The starting design is a 126-residue nanobody, modelled against an EthD domain-containing protein from Bacillaceae.

Target: MAKIMVIYQEPKDVAEFKQYYENNHMALVKDVPNVKHAEVNYVSAAMNTDKPYFLTATIEFGSKEQLEDAMQSPAWAKVSEDGQNMMKFLDEPPLLLITE

Starting nanobody: EVQLVESGGGLVQAGDSLRLSCTASGRLTRSDAVAWFRQAPGKEREFVSVIIWAFSYTDYADSVRGRFSISADSAKNTVYLQMNSLKPEDTAVYYCAVVNILNVRFLRRKEEYDHWGQGTQVTVSS

Residues are numbered sequentially along each chain, not by an antibody scheme. All three binder CDR loops reach a site where target helices meet strands. CDR1 hydrogen-bonds to the target's E68 and Q72, CDR2 lies against M71, W76 and S80, and CDR3 reaches L67, E68 and I98.

Every structure here is computed, and each effect on binding reflects a prediction model's judgment of the interface, not a measurement. Each mutant is built on and compared with the template, the best design so far.

What does A54→V do? The binder's A54 rests against the target's M71 and W76, and its backbone hydrogen-bonds to W76 and S80.

Prediction: Binding is weaker, and the model cannot place the mutant reliably. Branched valine probably needs more room than this close approach allows.

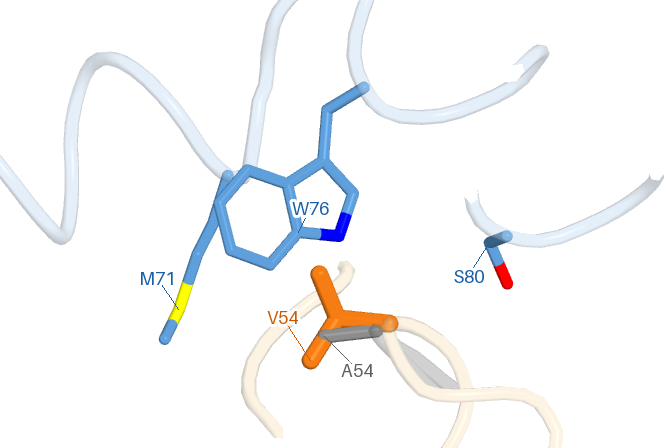
A54→V beside target M71, W76 and S80, with the old side chain gray, the new one orange and target residues blue. The close-ups each come from a single predicted structure, whose polar contacts are dashed; the description keeps to bonds found in a majority of the models.

How do W53→R and S56→Y fare together? In CDR2, W53 only grazes target S80, while S56 hydrogen-bonds to S80 and touches Q84.

Prediction: Affinity rises, and this mutant becomes the template. R53 remains peripheral, Y56 lies across target S80, E81 and Q84, and binder S31 gains contact with M71. The ring's broad surface may outweigh the lost hydrogen bonds, though neither substitution is tested alone.

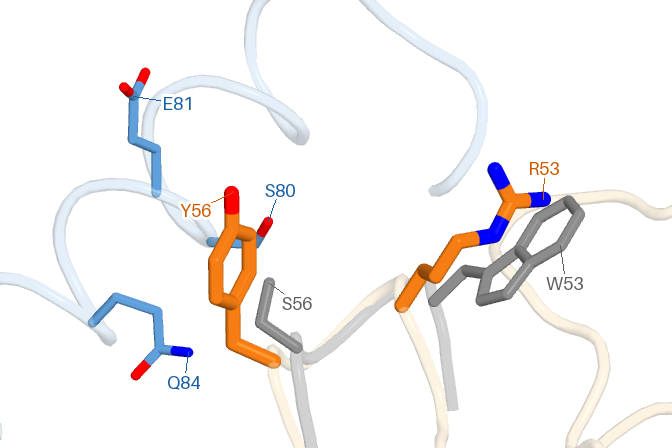
W53→R and S56→Y with target S80, E81 and Q84.

What about R109→W? This CDR3 arginine has no lasting contact with the target.

Prediction: Binding is essentially unchanged, and the template stays. Tryptophan finds no partner either.

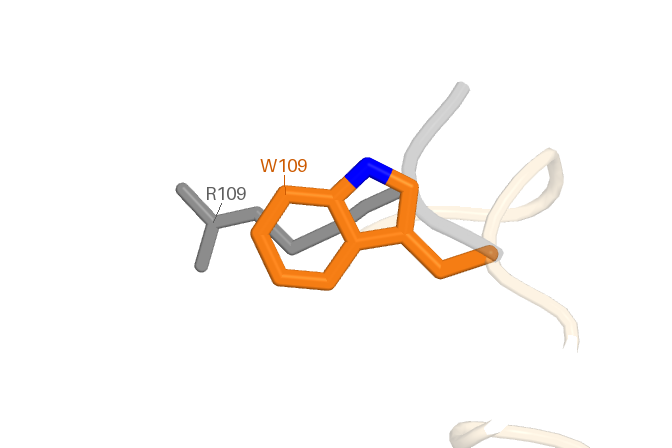
R109→W, with no target residue near enough to draw.

What happens with R53→G? The binder's arginine just brushes target S80.

Prediction: The calculation is indifferent, so R53 remains. Glycine loses that faint contact, suggesting that the arginine side chain contributes little.

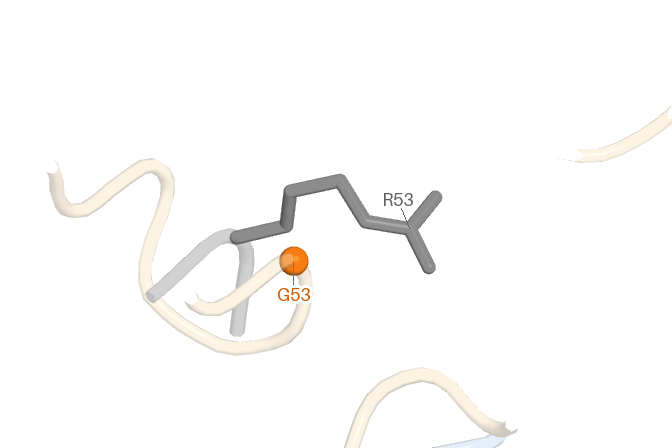
R53→G, with no target residue within drawing range.

How does L102→Y play out? In CDR3, L102 nestles among target K64, L67, E68 and I98.

Prediction: Affinity falls sharply, and no dependable binding mode emerges. A space that suits leucine may be too tight for a long, rigid ring.

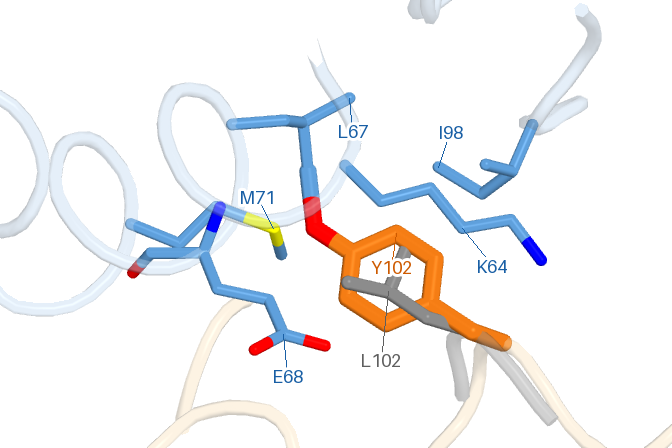
L102→Y among target K64, L67, E68, M71 and I98.

And F55→N? The binder's phenylalanine sits against target I4, M71, W76 and L96.

Prediction: The calculation strongly disfavors it and leaves the docking uncertain. Small, polar asparagine is probably a poor match for this hydrophobic pocket.

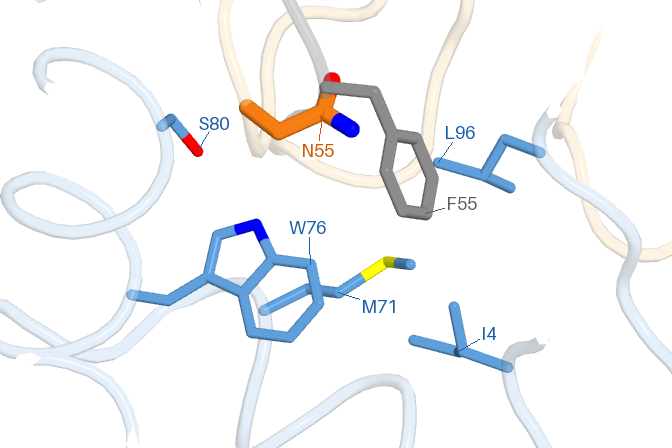
F55→N with target I4, M71, W76 and L96.

What comes of T29→S? This CDR1 threonine makes glancing contact with target Q72.

Prediction: Affinity holds about level, and T29 stays. Serine hydrogen-bonds to E68 and Q72, but such bonds may gain little over bonds to water.

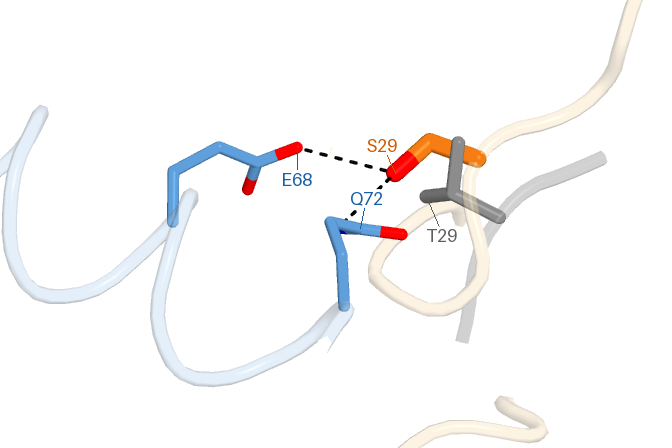
T29→S near target E68 and Q72.

What if R30→K accompanies A54→L? The binder's R30 backbone hydrogen-bonds to target Q72, while A54 touches M71 and bonds through its backbone to W76.

Prediction: Binding is much weaker, with no trustworthy placement. Crowding by leucine would echo the valine result, although lysine may share the blame.

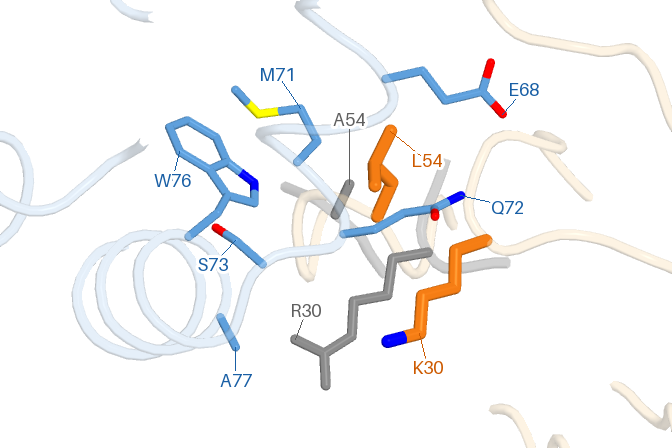
R30→K and A54→L with target M71, Q72 and W76.

What do S31→V and L102→R do? Binder S31 hydrogen-bonds to target E68 and Q72 and touches M71, while L102 meets K64, L67, E68 and I98.

Prediction: Affinity drops steeply, and the model settles on no clear arrangement. Valine removes a hydroxyl and arginine brings charge to a partly hydrophobic patch, so either could be responsible.

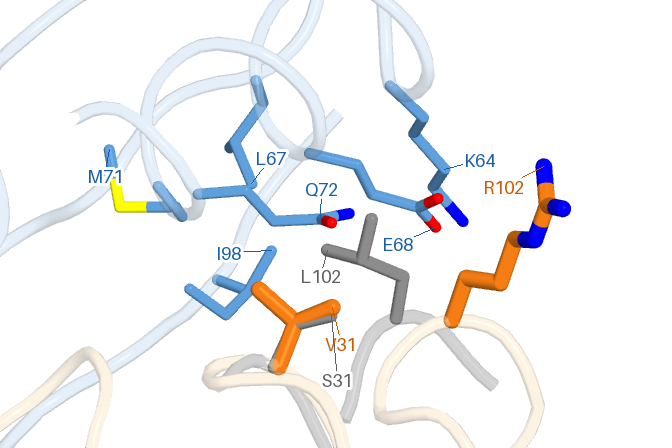
S31→V and L102→R with target L67, E68, Q72 and I98.

How about Y56→T with N100→L? The binder's Y56 covers target S80, E81 and Q84, and N100 hydrogen-bonds to E68.

Prediction: The pair is heavily disfavored, and its position on the target is unresolved. Threonine offers less surface and leucine's side chain cannot hydrogen-bond, but their effects cannot be separated.

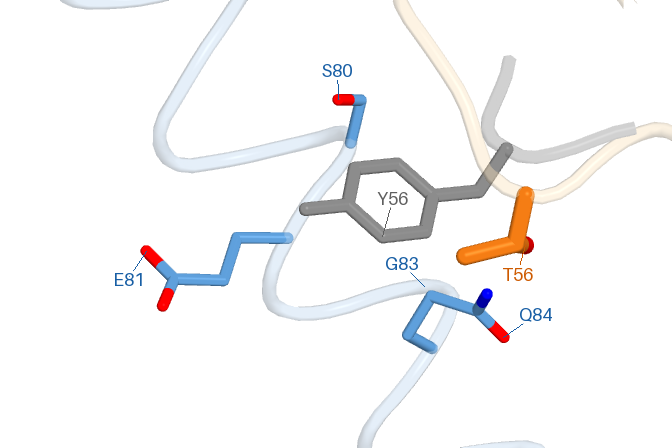
Y56→T, overlaid on the template's pose, with target S80, E81, G83 and Q84.

Where do F55→M and Y56→R lead? Binder F55 occupies the target's I4, M71, W76 and L96 pocket, with Y56 against S80, E81 and Q84.

Prediction: Binding weakens greatly, and no convincing complex forms. Two flexible chains may fail to reproduce the rings' fit, though either substitution could dominate.

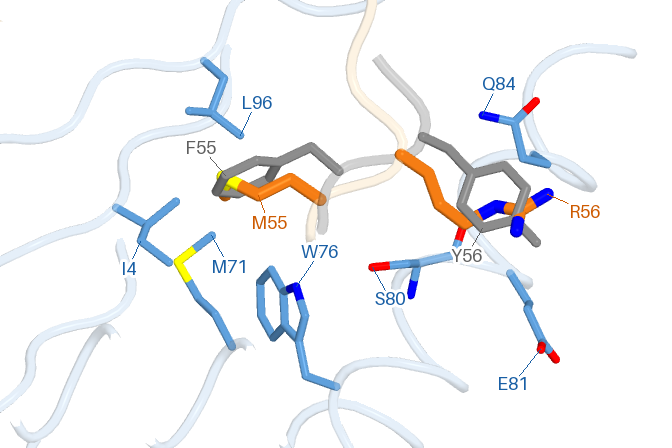
F55→M and Y56→R with target I4, M71, W76, S80, Q84 and L96.

What is the effect of S31→T? The binder's serine hydrogen-bonds to target E68 and Q72 and touches M71.

Prediction: Affinity falls. Threonine keeps those contacts and leans on E68, and binder T29 engages Q72. However, binder I101 loses M71 and L102 loses L67, so the extra methyl may nudge CDR3 away from its hydrophobic partners.

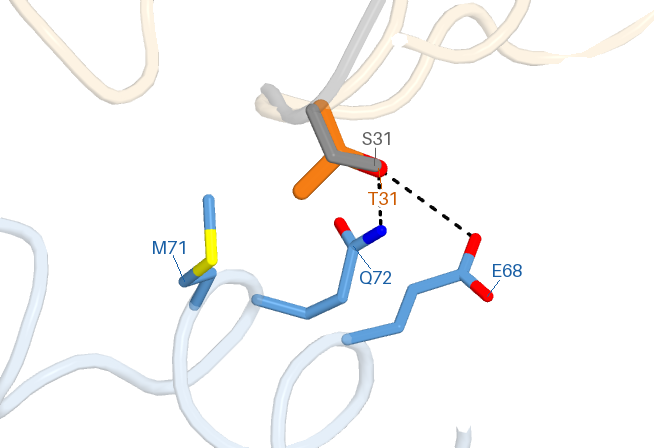
S31→T beside target E68, M71 and Q72.

What follows from V34→M with A54→G? Binder V34 makes no consistent target contact, while A54 touches M71 and W76 and bonds to W76 through its backbone.

Prediction: The calculation favors the pair, which becomes the template. M34 stays off the interface, and the G54 backbone bonds to both W76 and S80. In CDR1, T29 settles against Q72 and R30 engages M71, while S31 loses its Q72 bond. Glycine may permit closer seating, although methionine could act indirectly.

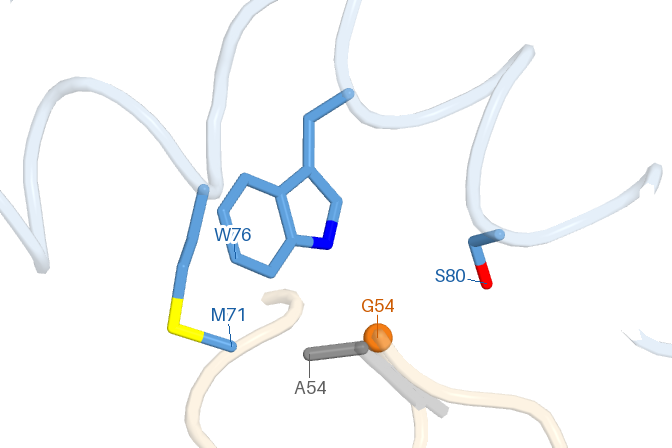
A54→G beside target M71, W76 and S80.

What about lysines, S31→K and Y56→K? Binder S31 now bonds to target E68 and touches M71, and Y56 rests on Q84.

Prediction: Binding is far weaker, and the model finds no credible docking. Despite acidic E68 nearby, lysine may be too long for position 31, and losing the Y56 ring could also matter.

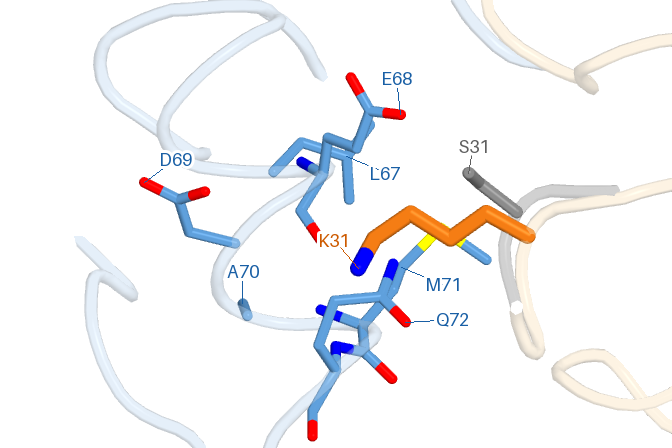
S31→K, superimposed on the template's pose, with target E68, M71 and Q72.

What does F55→Y change? The binder's ring still contacts target I4, M71, W76 and L96.

Prediction: Affinity plunges. Of those partners, tyrosine retains only L96. Binder Y56 gains a backbone bond to S80, while R30 loses A77. The pocket likely cannot accommodate the added hydroxyl.

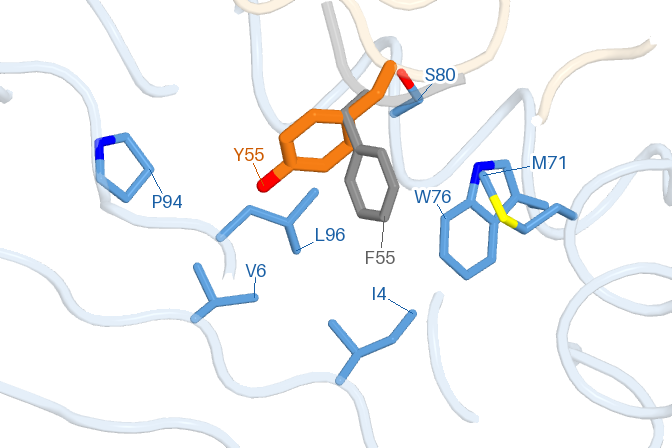
F55→Y with target I4, M71, W76 and L96.

How do R30→N and S31→N compare with the template? Binder R30 hydrogen-bonds to the target backbone at M71, Q72 and S73 and touches A77, while S31 bonds to E68.

Prediction: They are strongly disfavored, leaving the pose in doubt. Asparagine may be too short at 30, too bulky at 31, or both.

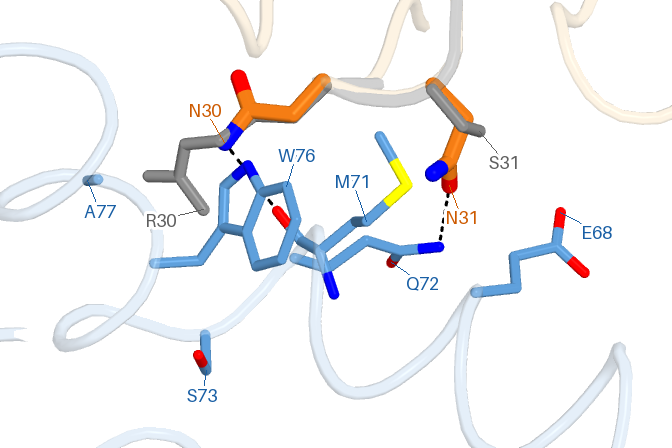
R30→N and S31→N with target E68, M71, Q72 and S73.

What happens with I52→L? This CDR2 isoleucine only skims target L96.

Prediction: Binding is stronger, and the mutant becomes the template. Leucine's contact with L96 is just as faint, so the contacts do not explain the gain.

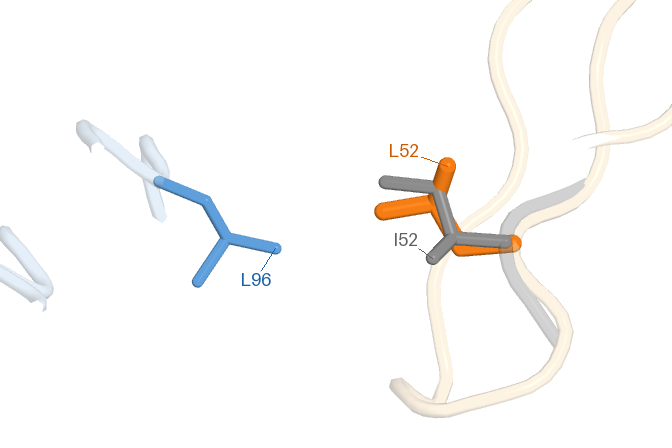
I52→L near target L96.

That mutant is the overall best, carrying V34→M, I52→L, W53→R, A54→G and S56→Y. Its predicted binding is far stronger than the starting design's, though the modelled interface is only moderately certain.

Final nanobody: EVQLVESGGGLVQAGDSLRLSCTASGRLTRSDAMAWFRQAPGKEREFVSVILRGFYYTDYADSVRGRFSISADSAKNTVYLQMNSLKPEDTAVYYCAVVNILNVRFLRRKEEYDHWGQGTQVTVSS

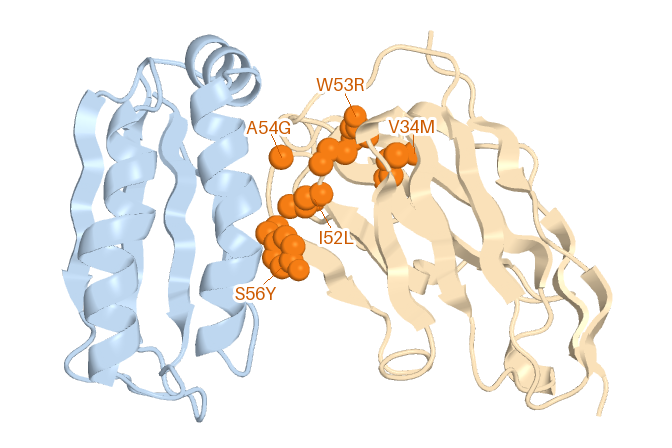
The final complex, with the target pale blue, the binder pale orange and side chains that differ from the start as orange spheres.

For this target, the predictions favor two hydrophobic anchors on the binder: phenylalanine at 55, against target I4, M71, W76 and L96, and leucine at 102, against L67, E68 and I98. They disfavor polar groups at either, even tyrosine's hydroxyl.

They also favor small residues at binder 54, whose backbone bonds to W76 and S80, and at 31, where serine bonds to E68. Even valine at 54 or threonine at 31 lowers predicted affinity.

With evidence only from paired substitutions, the favored design uses glycine at 54, tyrosine at 56 against target G83, Q84 and M87, arginine at 30 reaching the backbone from M71 to S73, and asparagine at 100 bonding to E68. Leucine is favored at binder 52 for unclear reasons, while 29, 53 and 109 appear tolerant. Above all, the predictions favor keeping both anchors and avoiding extra bulk at 31 and 54.